The starting design is a nanobody modelled against a MarR family DNA-binding transcriptional regulator from Streptomycetaceae, with all three CDR loops resting on a largely helical surface. Every complex described here is a computed model, and every outcome is a prediction rather than a measurement. Residues are numbered sequentially along each chain, not by an antibody scheme.

Target: MTDRDPVDAAPQPPSALYNLALLQGELLARHRLSLYDCLILGALDAADGRAVPLVRLTAFLRESATRMASHLKSLEAAGLIERHRRDRDHRRVEVTLTAAGRAAFTDAEKAAQDRLRRGPVP

Starting design: EVQLVESGGGLVQPGRSLTLSCAASGFDFESFIMGWYRQAPGKQRELVAAIGSTSSAYADSVKGRFTISRDNAKNSIYLQMNSLRPEDTALYYCAALIRSGRGKRYWGQGTQVTVSS

Here is the predicted structure of the unmutated complex.
């Protein structure tokens, strides 16, 4: 009989979904961003300053145009992104990341990376 | 009530340096993105630099010349402006970028920077 069974003696590591929930809580509390906000900002950051068509964002994130427009309106009001309409085509909207949006995403990405590097610790 | 008070503007010669300060009150300073915007005569207000909890980013026109910093103990941000050029002449605004619900930006009254010989 051994009292050194690692499974019985140590807490189970949290699941991947549990860690994502903790990350979202941290991002909302400390950075005022949801994970979904971070996905939008991350897609724009990957475009490296280029404007991204709205239809590309909806396809990438598998989101309706209506819900995407609502998310973008909120981010634009906070100064993290800009939306641009072409005069000739009212339905064509392009999105760019501002310097503020880049700073916000960089901080959020650092927090996510820091959490992924930590082991299961209470 | 949110208050943002800029200071440190003035008239300087090209090639010189200037430091702007912004003192903030009335909100949880540490949790918000802070930024410096500027508006030159006849132009739209543009973001110059922004700073989060640790990260900063800059407009291309000022990279390498301007540095944004924050001091959470003093609820303040700063903009160190080096190698100033006449095209940097503008009214400089401090901003608090609040992402909550509908999103909102709060503005100071601005401080004038004039770069001229």
């Amino acid at each position: 009989m051994t009292d050194r069974d690692p499974v019985d003696a140590a807490p189970q590591p949290p699941s991947a979904l549990y860690n994502l929930a903790l990350l979202q809580g941290e991002l909302l509390a400390r950075h005022r961003l949801s994970l979904y906000d971070c996905l939008i900002l991350g897609a724009l950051d990957a475009a490296d300053g280029r404007a991204v068509p709205l239809v590309r964002l909806t396809a990438f994130l598998r989101e309706s145009a209506t819900r995407m427009a609502s998310h973008l309106k909120s981010l634009e009001a906070a100064g993290l992104i800009e939306r641009h309409r072409r005069d000739r085509d009212h339905r064509r909207v392009e999105v760019t990341l501002t310097a503020a949006g880049r700073a916000a995403f960089t901080d959020a990405e650092k927090a996510a990376q820091d959490r992924l590097r930590r082991g299961p610790v209470p | 009530e949110v208050q943002l008070v800029e200071s440190g503007g003035g008239l300087v010669q090209p090639g010189r340096s200037l430091t702007l300060s912004c003192a903030a009150s009335g909100f949880d300073f540490e949790s918000f993105i802070m930024g410096w915007y500027r508006q030159a005569p006849g132009k739209q207000r543009e973001l110059v630099a922004a700073i989060g909890s640790t990260s900063s980013a800059y407009a291309d026109s000022v990279k390498g010349r301007f540095t944004i910093s924050r001091d959470n103990a003093k609820n303040s941000i700063y903009l160190q402006m080096n190698s100033l050029r006449p095209e940097d002449t503008a009214l400089y605004y401090c901003a608090a970028l609040i992402r909550s619900g509908r999103g909102k930006r709060y503005w100071g009254q601005g401080t004038q920077v004039t770069v001229s010989s």

In CDR1, D28 forms a salt bridge with target R32, F32 lies against the same arginine, and I33 meets target A100 and A104. Framework L47 and CDR2 residues A50 and A57 cover the area around target A99 and A100, while S53, T54 and S55 hydrogen bond to target D107. In CDR3, R99 pairs with target D37, the G101 backbone bonds to target S74, and R105 rests on target A78 and G79. This design is the first template, the running best on which edits are made and against which they are judged.

The edit S55->R in CDR2 is expected to hurt badly. The serine sits against target T106 and bonds to D107 through both backbone and hydroxyl, whereas the arginine design cannot be placed reliably. Although its charge complements aspartate, arginine is probably too long for this spot.

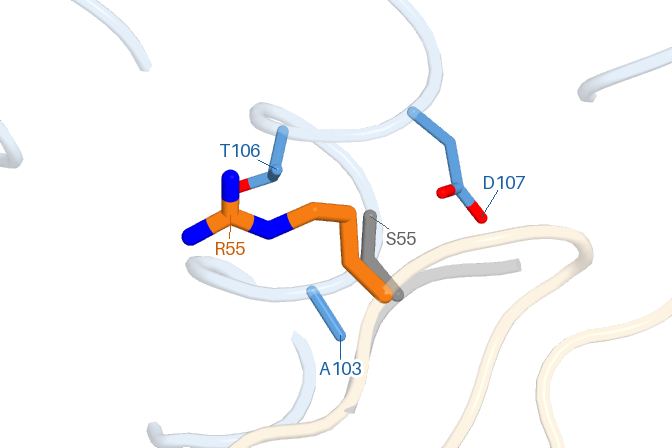
S55->R overlaid on the template's pose near target A103, T106 and D107, with the old side chain gray, the new one orange and target residues blue. The close-ups each come from a single predicted structure, whose polar contacts are dashed; the text goes by what most predictions agree on, which may be fewer bonds.

In CDR3, G101->L is also expected to hurt greatly. Glycine bonds through its backbone to target S74, and leucine leaves the binding pose uncertain. The loop may need a conformation that glycine adopts more easily.

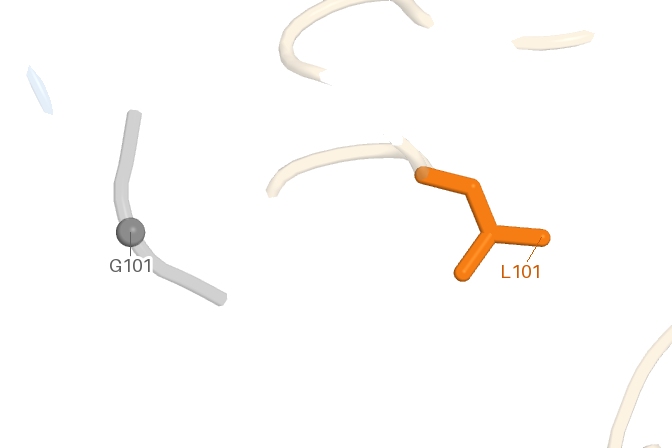
G101->L overlaid on the template's pose, with no target residue near enough to draw.

With L97->Y, earlier in CDR3, the change is expected to hurt severely. Leucine only grazes target A78 and A100, yet tyrosine yields no dependable complex, perhaps because its ring lacks room between the loop and the target.

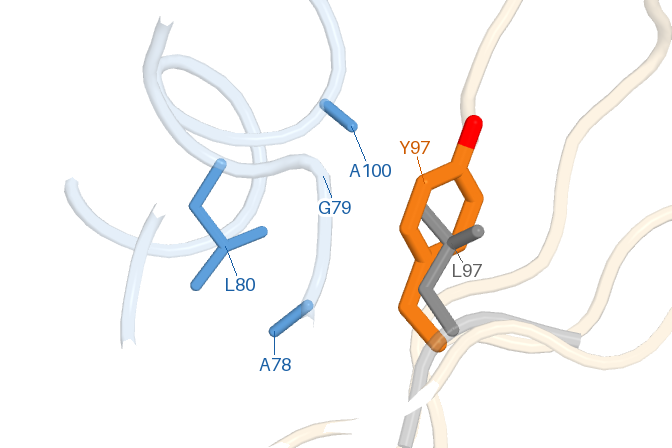
L97->Y beside target A78, G79, L80 and A100.

The design S31->Q/I98->F alters CDR1 and CDR3 together, and is expected to hurt substantially. In the template, S31 lightly touches target R30 and R32, and I98 brushes target A78. The new design has no settled pose, and neither edit can be blamed alone.

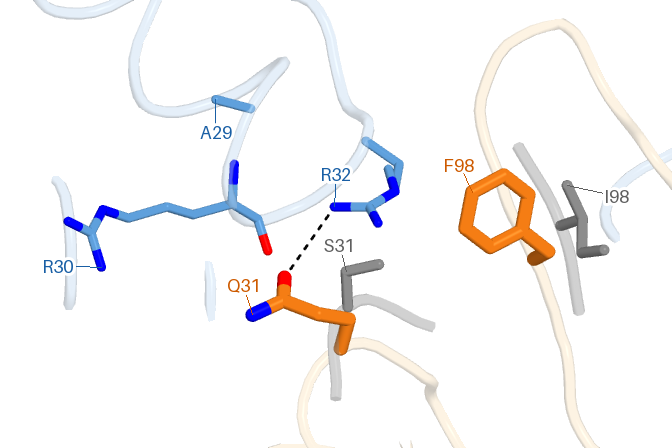
S31->Q/I98->F with target A29, R30 and R32.

Changing CDR3 by R99->M is expected to help, and this design becomes the template. Arginine's salt bridge to target D37 and hydrogen bond to S74 disappear, but methionine keeps the packing against target R32, L75 and A78 and extends it to L33, S74 and L80. An uncharged side chain plausibly suits this leucine-rich patch better. Nearby, the binder's G103 backbone gains a bond to target S74, and R105 gains one to the backbone of target A77.

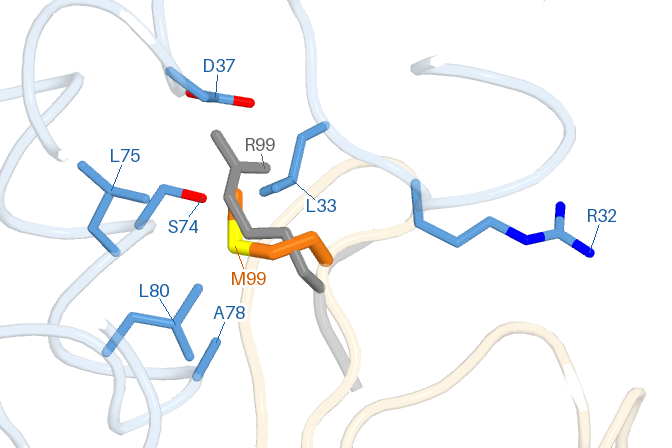
R99->M among target R32, L33, D37, S74, L75, A78 and L80.

At the same position, M99->V is expected to help further and is carried forward. Valine gives up target R32 but retains L33, S74, L75, A78 and L80; being compact and branched, it may fill the patch with less loss of flexibility. Binder S31 gains a hydrogen bond to target R32, and the backbone bond to target S74 shifts from G103 to G101.

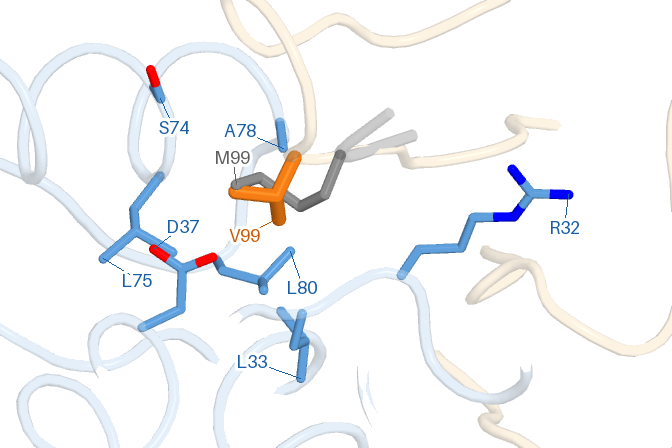
M99->V with target L33, S74, L75, A78 and L80.

The CDR1 edit S31->G is expected to make little difference, so the template stays. Serine packs against target R32 and hydrogen bonds to it, while glycine merely skims R30, H31 and R32. That bond seems dispensable, possibly because other binder residues already engage the arginine.

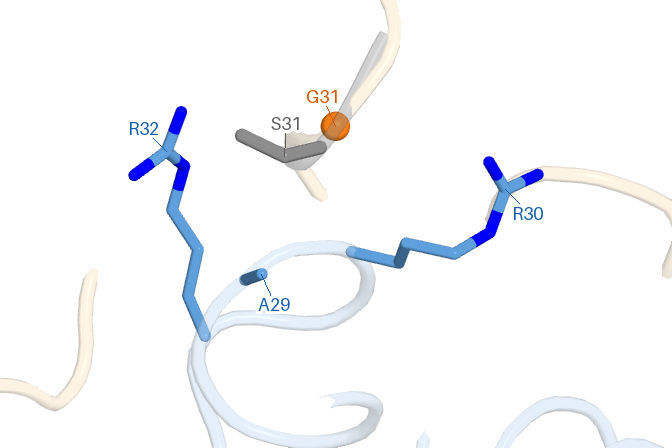
S31->G near target A29, R30 and R32.

Late in CDR3, R105->Y is expected to hurt markedly. Arginine bonds to the backbone of target A77 and lies over A78 and G79; with tyrosine, no trustworthy pose emerges. Exposed carbonyls at a helix end favor a flexible, positive donor, a role tyrosine probably cannot fill.

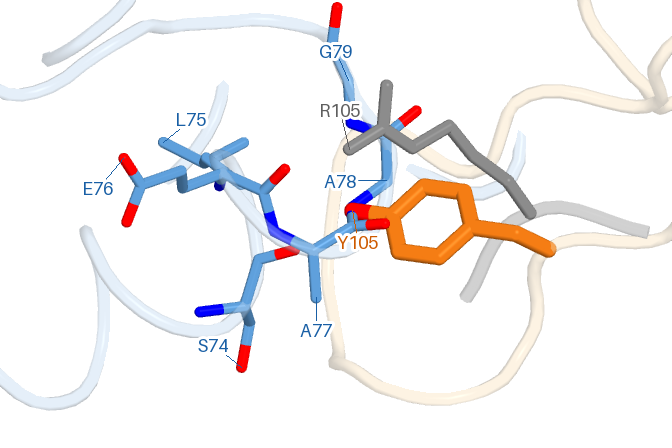
R105->Y overlaid on the template's pose, beside target S74 through G79.

The nearby edit G103->T is likewise expected to hurt badly. Glycine makes only glancing contact with target S74, A77 and A78, and the threonine design has no reliable placement. A branched side chain may crowd the helix or distort the loop.

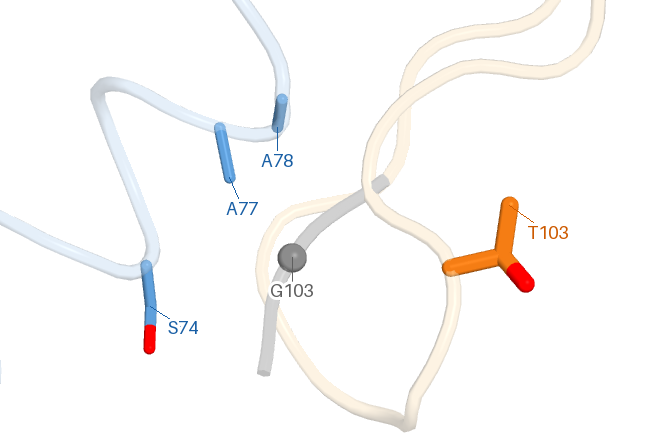
G103->T overlaid on the template's pose, near target S74, A77 and A78.

Back in CDR2, S55->N is expected to hurt. Asparagine preserves serine's contact with target T106 and its bonds to D107, and adds packing against D107, so the contacts do not explain the decline. Taken with the arginine result, it suggests a preference for a small residue.

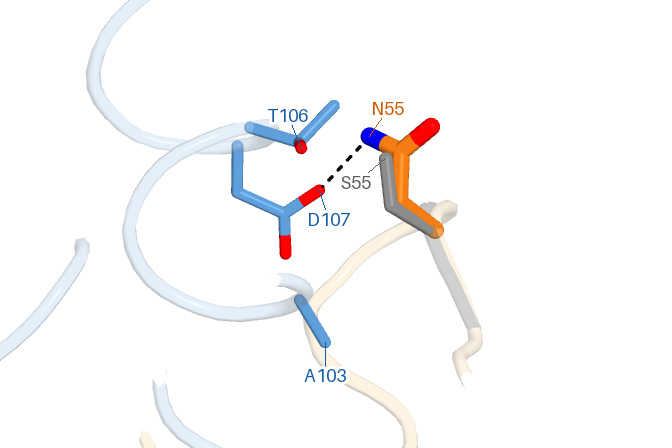
S55->N beside target A103, T106 and D107.

Combining S53->Y/R102->G, in CDR2 and CDR3, is expected to help, and both edits enter the template. Tyrosine loses serine's side-chain bond to target D107 but keeps the backbone bond and reaches target R30 and H31, whose flat groups can suit an aromatic ring. Binder position 102 remains at the fringe of target K73, S74 and A77. Elsewhere, S55 gains a bond to target K110 and the Y58 backbone one to the target's R102, while G101 loses its bond to target S74. The gain cannot be assigned to either edit alone.

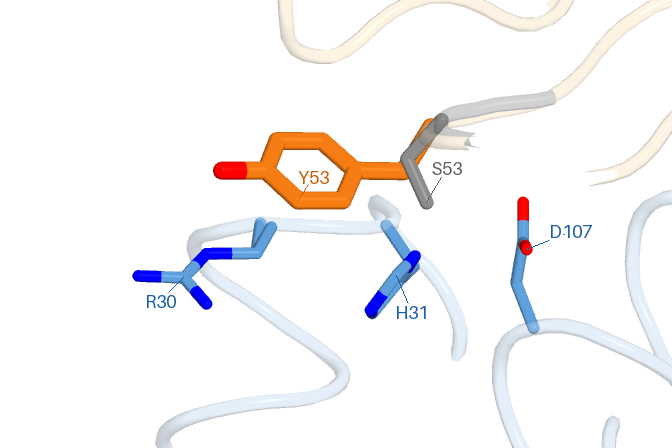
S53->Y with target R30, H31 and D107.

The CDR3 pair G102->A/R105->S is expected to hurt severely. In the template, G102 scarcely meets the target, whereas R105 engages target A77, A78 and G79; the edited complex is too uncertain to interpret. Loss of the arginine would fit the result of R105->Y, although the alanine may contribute.

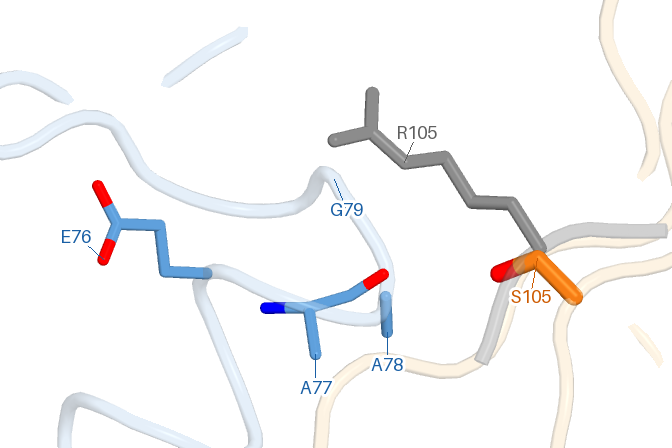
R105->S overlaid on the template's pose, beside target E76, A77, A78 and G79.

On its own, L97->N is expected to hurt greatly. Leucine lies loosely by target A78, L80 and A100, while asparagine settles against A78. Binder I33 gains contact with target A100, but F32 leaves target R32 and Y58 loses its bond to target R102. Since tyrosine also fares poorly, leucine's size and nonpolar character may both support the loop's shape.

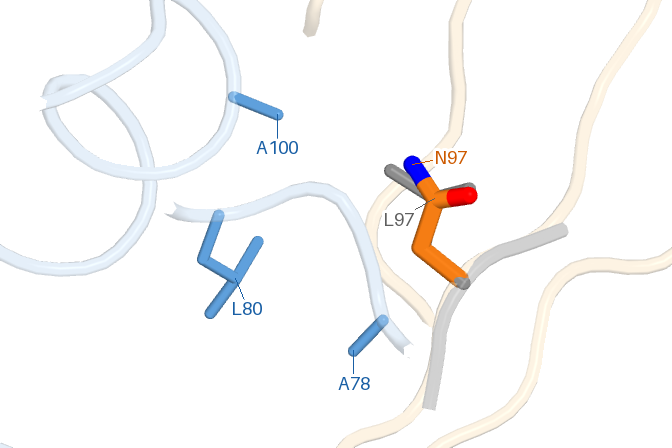
L97->N near target A78, L80 and A100.

Introducing G103->Y is expected to hurt substantially. Glycine's light contact with target S74, A77 and A78 gives way to an unresolved pose. Threonine and tyrosine differ widely in shape, so their shared outcome suggests that this position needs glycine's small size or backbone freedom.

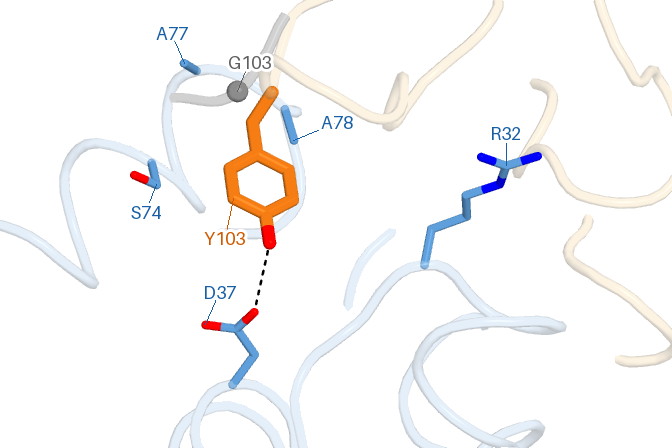
G103->Y with target R32, D37, S74, A77 and A78.

The edit V99->Q is expected neither to help nor to hurt appreciably, and valine is kept. Glutamine still meets target L33, S74 and L75, but trades packing on A78 and L80 for hydrogen bonds to D37 and S74. Binder I33 gains target A100 as F32 loses target R32. The polar bonds appear to offset the lost packing, so the site need not be filled by a purely hydrophobic residue.

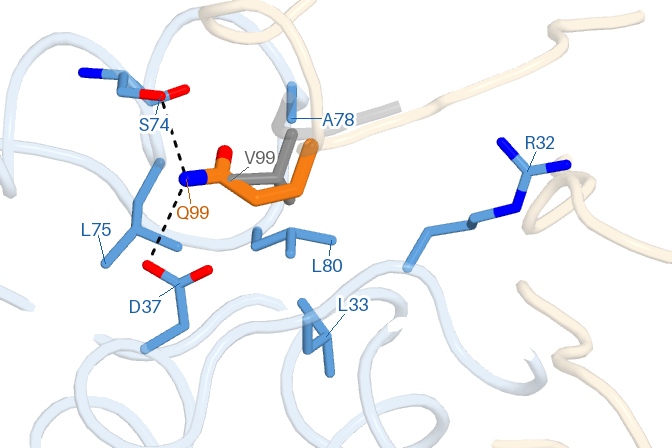
V99->Q among target L33, D37, S74, L75, A78 and L80.

Removing a CDR2 side chain with Y53->G is expected to hurt. The backbone bond to target D107 survives, but the packing against R30 and H31 is gone. This supports a contribution from the ring, though glycine may also loosen the loop.

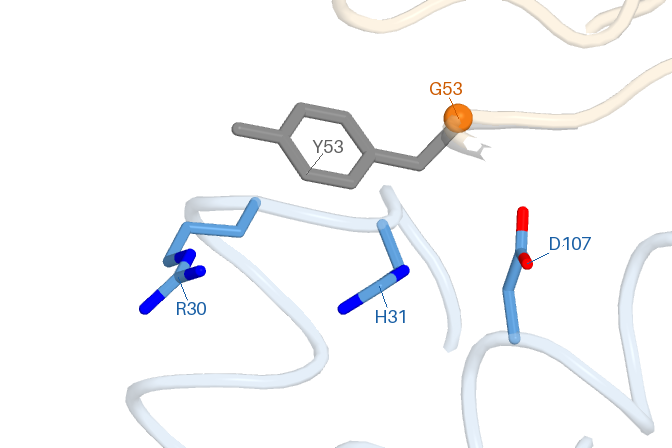
Y53->G beside target R30, H31 and D107.

Together, Y53->S/K104->L are also expected to hurt. Serine regains its side-chain bond to target D107 at the cost of contact with R30 and H31, while CDR3 position 104 only brushes target A77 and A78 with either residue. The bonds from S55 to target K110 and from Y58 to target R102 vanish, as does the packing of I98 on target R32. Losing the ring is a plausible cause, but its effect is not separated from that of K104->L.

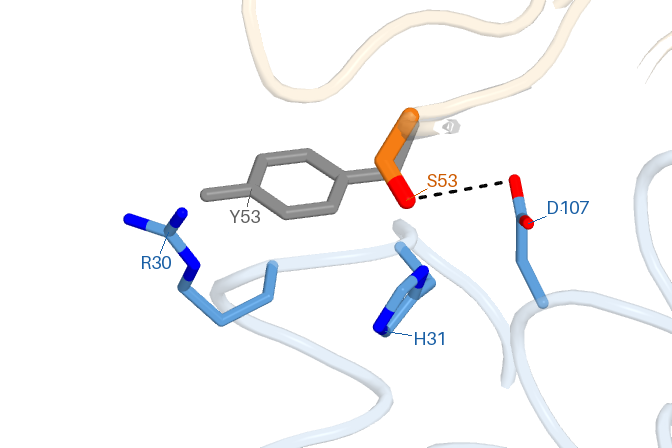
Y53->S near target R30, H31 and D107.

The design T54->Y/G102->T, spanning CDR2 and CDR3, is expected to hurt. Tyrosine keeps the backbone bond to target D107 but replaces threonine's hydroxyl bond with packing on D107 and K110. Binder position 102 stays peripheral, G101 regains its bond to target S74, and S55 loses its bond to target K110. A disturbed polar network in CDR2 may be responsible, although neither edit is tested alone.

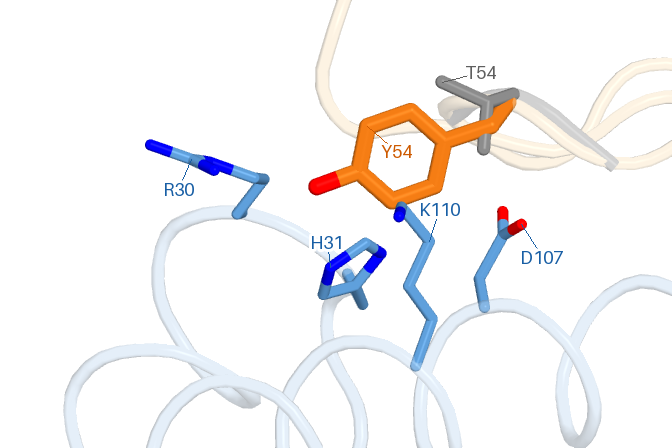
T54->Y with target R30, H31, D107 and K110.

The best design overall carries S53->Y/R99->V/R102->G relative to the start. It is predicted to bind far better than the starting design, and its interface is modelled with confidence.

Final design: EVQLVESGGGLVQPGRSLTLSCAASGFDFESFIMGWYRQAPGKQRELVAAIGYTSSAYADSVKGRFTISRDNAKNSIYLQMNSLRPEDTALYYCAALIVSGGGKRYWGQGTQVTVSS

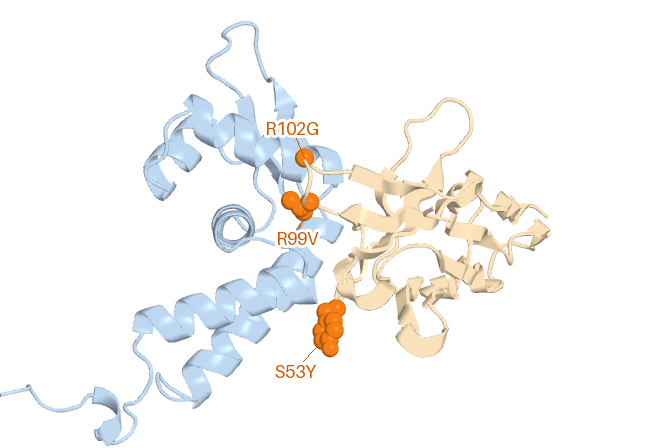
The whole final complex, with the target pale blue, the binder pale orange and the side chains that differ from the start as orange spheres.

For this target, the predictions favor an uncharged residue at binder position 99, facing target L33, L75, A78 and L80: compact valine, or about equally glutamine, which bonds to the polar rim. In CDR2 they favor tyrosine at 53 against target R30 and H31, followed by small hydroxyl residues at 54 and 55 that bond to target D107. Arginine is preferred at 105, by the helix end at target A77 to G79. Binder D28 and F32 on target R32, and I33, L47, A50 and A57 around target A99 to A104, complete the modelled interface, though no edit tests them.

The predictions argue against enlarging binder S55, replacing G101 or G103 with larger residues, or exchanging L97 for an aromatic or polar side chain. Contact alone is a poor guide to what can change: S31 gives up a hydrogen bond at little expected cost, whereas L97 and G103 hardly touch the target yet tolerate none of the replacements tried.